The target is a response regulator from Rhodobacterales.

Target sequence: MTAKVLLLEDDKGVRFTFEMALRDAGYDVTAVASCSEAISALSGIETGILILDLKIGEEMSLPVADYAALMRPDIPVVYITGSRLFTGGELFGLSRNIRWVLHKPVNLPDLVSMVDYVTGQSVTAEAS

Starting binder: MSFEEEIKKLVKQYKEAEKKGNARRMIEVREKVVGVTRQHAKDNGIGDDKIPALHFKVMEFFNQ

All structures and binding effects here are predicted by computation, not measured.

## Round 1: A23R and R30K

Q: What do A23R and R30K, in the binder's helix 2, do?

A: Predicted affinity falls sharply, and the variant cannot be placed reliably. A23 originally rests against target L85 and F86, while R30 touches target L62 and forms a salt bridge with D66. Arginine may crowd the hydrophobic patch, and the shorter lysine may pair less well.

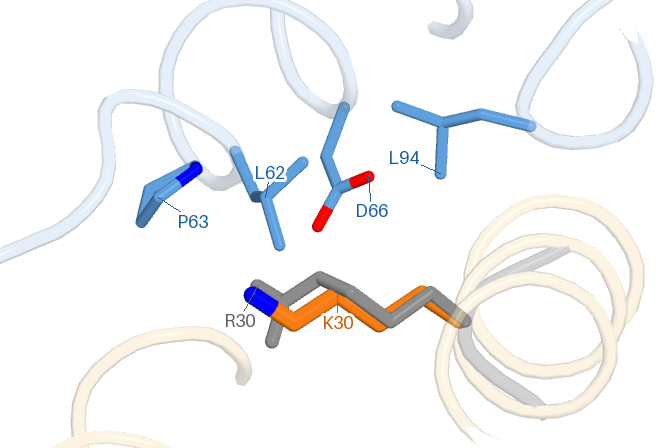
R30K overlaid on the earlier pose, with the old side chain gray, the new orange, and target L62, P63, D66 and L94 blue. In every panel, a dashed line is a polar contact in that particular model; the discussion ignores those that don't recur across predictions.

## Round 2: R30K and H55I

Q: What if R30K comes with H55I, in helix 3?

A: The variant ranks far lower, with no dependable pose. Isoleucine cannot reproduce H55's hydrogen bond to the target's P63 backbone, which may compound any disturbance to the salt bridge.

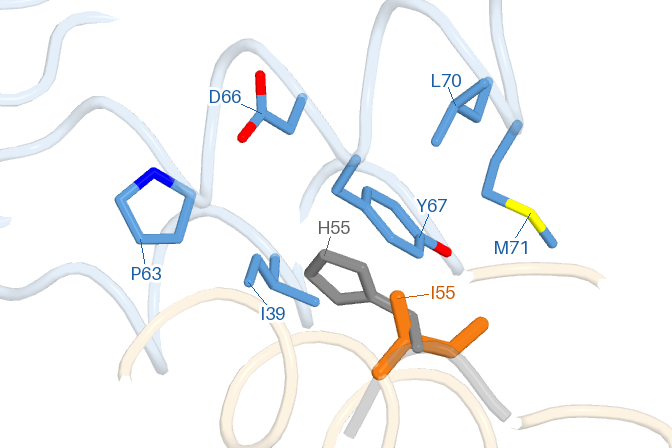
H55I among target P63, D66, Y67 and L70.

## Round 3: R38H and D48N

Q: How do R38H in helix 2 and D48N in helix 3 fare?

A: The modelled interaction gets weaker, and its geometry is uncertain. In the incumbent, R38 hydrogen-bonds to the target's A69 backbone and D48 touches target M71. Histidine may be too short to keep that bond.

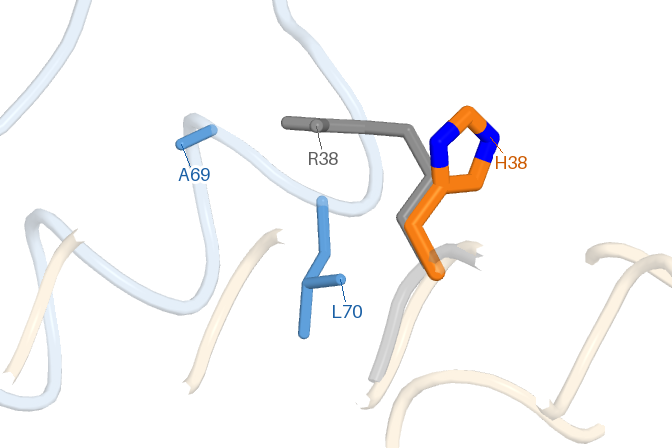
R38H overlaid on the earlier pose, near target A69 and L70.

## Round 4: I27E and R30K

Q: What happens with I27E and R30K, a helical turn apart?

A: The pair is predicted to be strongly deleterious. No clear pose emerges, but I27 normally nestles among target L62, F86 and L94, where burying a charge is probably costly. R30K appears in three large losses, though never alone.

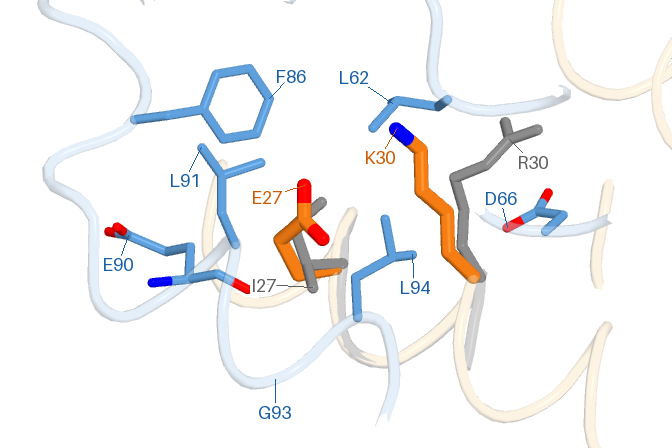
I27E and R30K overlaid on the earlier pose, near target L62, D66, F86 and L94.

## Round 5: R24N and I51W

Q: What about R24N in helix 2 with I51W in helix 3?

A: This is a much poorer predicted binder, of uncertain placement. R24 only grazes target E90, whereas I51 fits against target L70 and M71, where tryptophan may be too bulky.

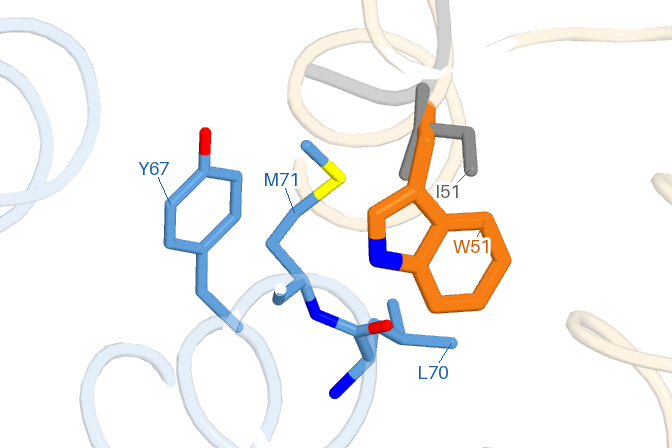
I51W overlaid on the earlier pose, near target Y67, L70 and M71.

## Round 6: R38A and N63R

Q: How does R38A do alongside N63R, near the end of helix 3?

A: Predicted affinity rises greatly, making this the incumbent. N63 has no steady partner, but R63 forms a salt bridge with target E59, plausibly outweighing the backbone bond lost with R38. Binder M26, R30 and F56 also gain contacts with target F86, P63 and S36 respectively, while T37 loosens from target L70.

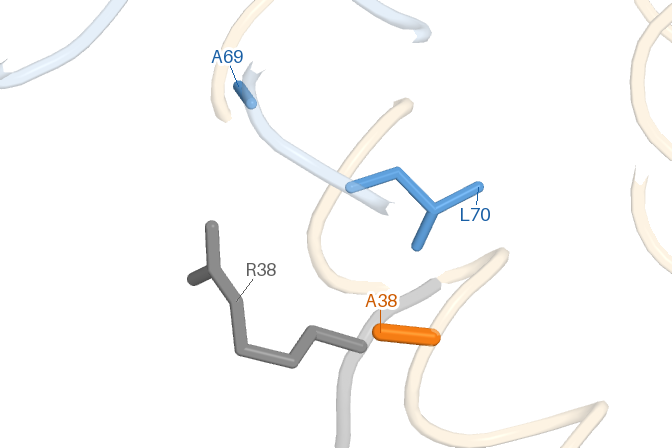
R38A beside target A69 and L70.

## Round 7: Y14F and R63F

Q: What follows from Y14F, in helix 1, plus R63F?

A: The modelled interaction gets much weaker, leaving no trustworthy pose. Y14 only brushes target M60 and L62, so the likelier cause is removing the charge that pairs with target E59.

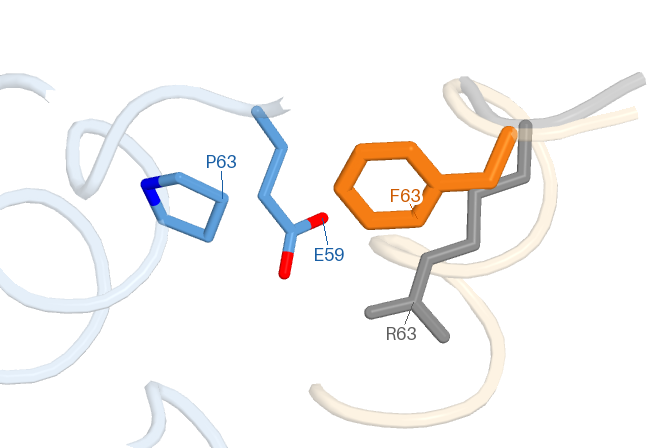
R63F overlaid on the earlier pose, near target E59 and P63.

## Round 8: R24Y and T37E

Q: How does helix 2 respond to R24Y and T37E?

A: The design ranks far lower and its placement is unresolved. In the incumbent, R24 lies against target E90 and T37 skims target L70. Tyrosine removes a positive charge near an acid, and glutamate puts a negative one near a leucine; either could hurt.

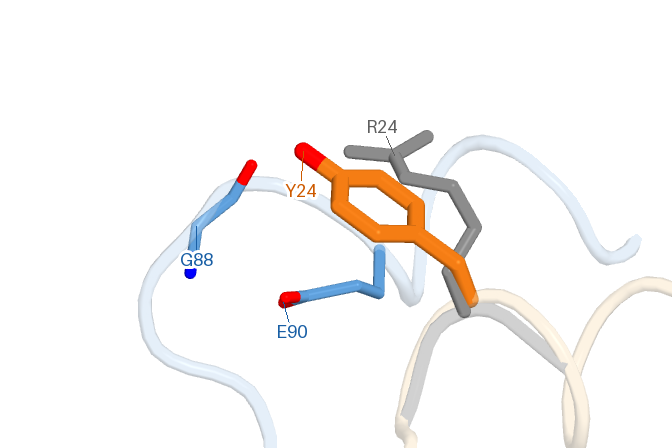
R24Y overlaid on the earlier pose, near target G88 and E90.

## Round 9: R24Y and P52S

Q: And R24Y with P52S, in helix 3?

A: Predicted affinity falls steeply. Y24 scarcely reaches target E90, although S52 keeps proline's contact with target Y67. Binder R30 and F56 lose target P63 and S36 respectively, suggesting a wider shift in fit.

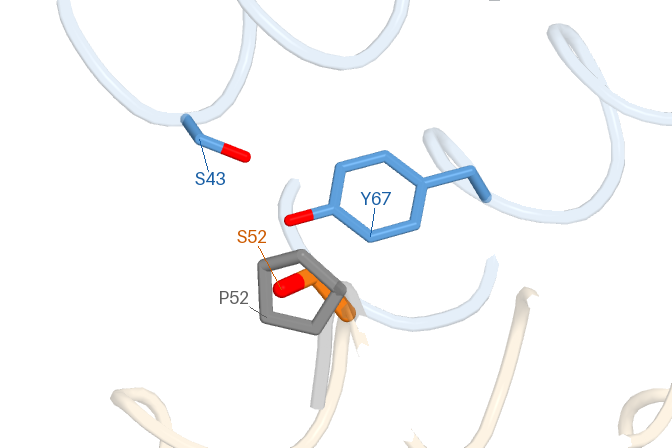
P52S beside target S43 and Y67.

## Round 10: V34L and A38R

Q: What do V34L and A38R, on neighbouring turns of helix 2, bring?

A: They give a far poorer predicted binder without a settled pose. V34 sits against target D66 and L70, and A38 just grazes that leucine. Larger side chains may push the surfaces apart.

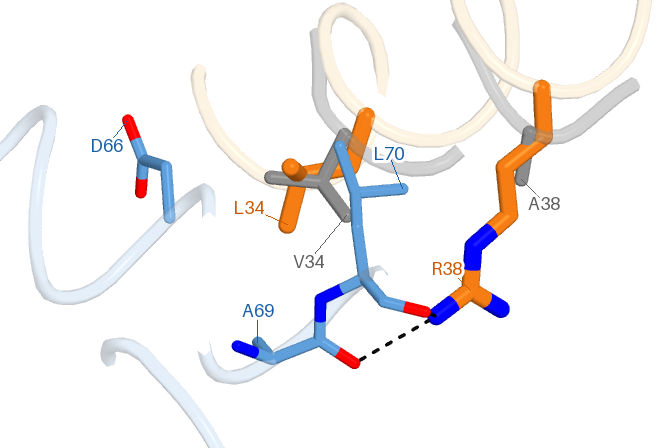
V34L and A38R beside target D66, A69 and L70.

## Round 11: I51V and P52K

Q: How do the adjacent helix 3 changes I51V and P52K fare?

A: They are predicted to be beneficial, and both carry forward. The smaller V51 still touches target L70 and M71. K52 retains target Y67 and adds I39, perhaps because its long hydrocarbon stem reaches farther than proline's ring.

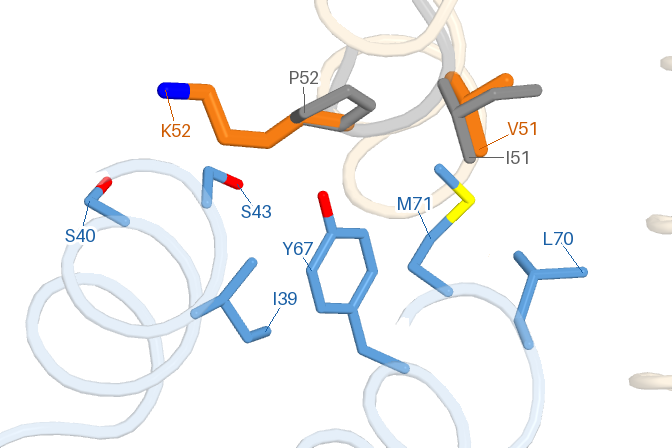
I51V and P52K among target I39, Y67, L70 and M71.

## Round 12: R24K and R63M

Q: What is the effect of R24K with R63M?

A: Predicted affinity falls a long way, and the pose becomes unreliable. R24 hardly meets target E90 in the incumbent, and lysine preserves its charge. Suspicion therefore falls on neutral methionine, which cannot form the salt bridge to target E59.

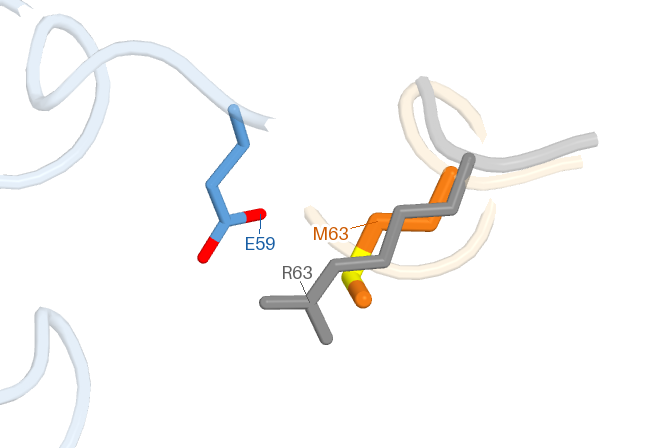
R63M overlaid on the earlier pose, near target E59.

## Round 13: E31R and A38R

Q: What happens when helix 2 takes E31R and A38R?

A: The modelled interaction gets stronger, and this becomes the incumbent. Where E31 merely skims target G93 and L94, R31 lies against both and hydrogen-bonds to the G93 backbone. R38 regains its bond to the target's A69 backbone and touches L70. Arginine can evidently fit here, which points toward V34L as the problem in round 10.

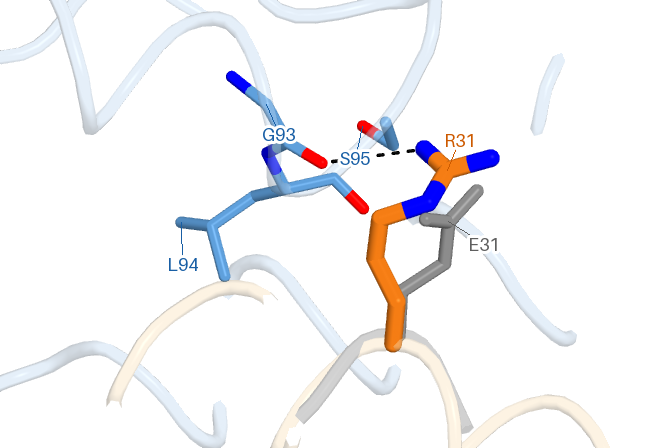
E31R beside target G93, L94 and S95.

## Round 14: Q39E and K52P

Q: Where do Q39E, in helix 2, and K52P leave the binder?

A: It ranks lower. Neither Q39 nor E39 has a steady target partner. Proline keeps target Y67 but gives up I39, supporting the idea that lysine's reach matters.

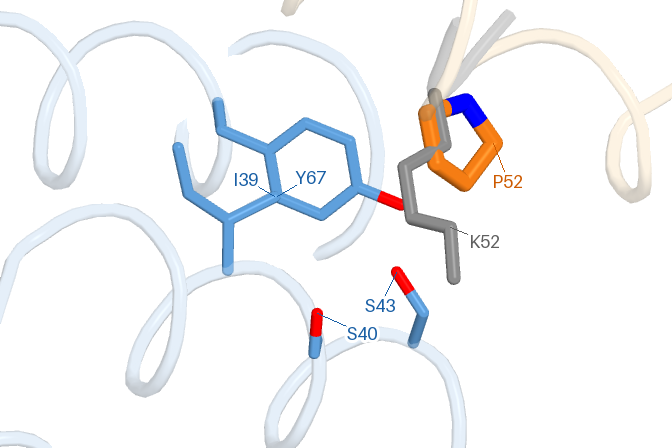
K52P beside target I39, S40, S43 and Y67.

## Round 15: T37I and H55Y

Q: How do T37I and H55Y combine?

A: They are predicted to be highly deleterious. I37 meets target L70 more fully than threonine, and Y55 keeps the bond to target P63 while adding I39 and L70. However, binder R38, K52 and F56 lose target L70, I39 and S36 respectively, so the added bulk may displace neighbours.

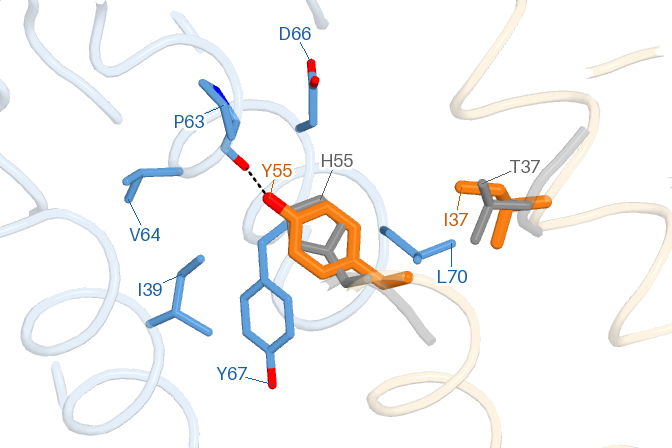
H55Y and T37I among target I39, P63, D66, Y67 and L70.

## Round 16: R30D and R63K

Q: What comes of R30D with R63K?

A: The modelled interaction gets far weaker. D30 replaces the salt bridge to target D66 with a likely repulsion between acids. K63 stays positive but scarcely reaches target E59, suggesting that length matters as well as charge.

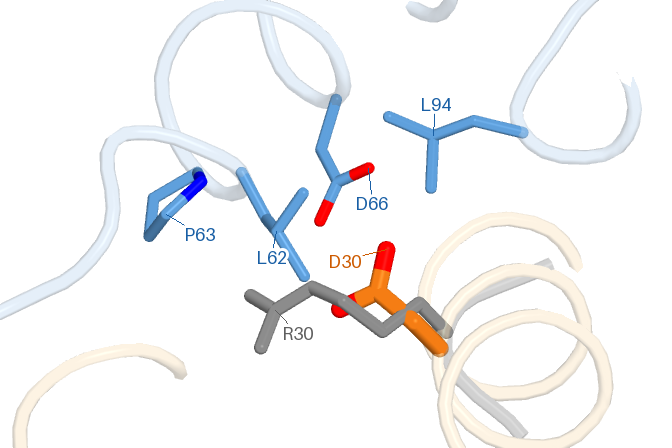
R30D beside target L62, P63, D66 and L94.

## Round 17: V34L and H55Y

Q: How does V34L fare with H55Y?

A: The variant is a much poorer predicted binder. L34 keeps target D66 but loses L70, which Y55 now touches. Binder R30, D48 and K52 lose target P63, M71 and I39 respectively. Crowding is again plausible, though neither change is tested alone.

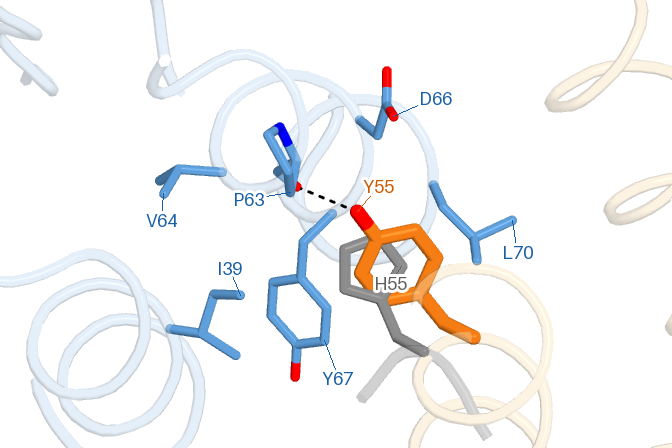
H55Y among target P63, D66, Y67 and L70.

## What this target wants

The best design comes from round 13 and ranks far higher than the start. It carries E31R, I51V, P52K and N63R, with position 38 back to arginine.

Final binder: MSFEEEIKKLVKQYKEAEKKGNARRMIEVRRKVVGVTRQHAKDNGIGDDKVKALHFKVMEFFRQ

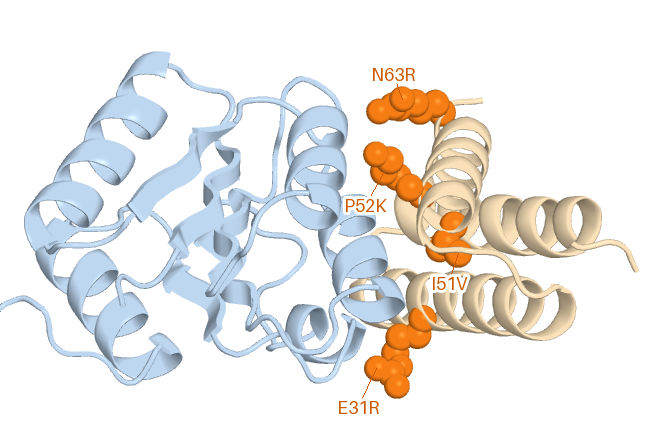
The final complex, with the target pale blue, the binder pale orange and side chains that differ from the start as orange spheres.

The predictions favor a binder whose helices 2 and 3 combine long arginines with compact packing. R30 and R63 pair with target D66 and E59, while R31, R38 and H55 hydrogen-bond to the target backbone at G93, A69 and P63. Nonpolar A23, M26 and I27 cover the patch around target F86, and valines at 34 and 51 suit target L70. The stem of K52 joins F56 and M59 around target I39.

Because every change comes paired, individual preferences remain inferences. The predictions argue against replacing R30 or R63, putting charge at 23 or 27, and adding bulk at 34, 51 or 55. They also favor keeping R24, T37 and H55, since every variant that alters them ranks far lower.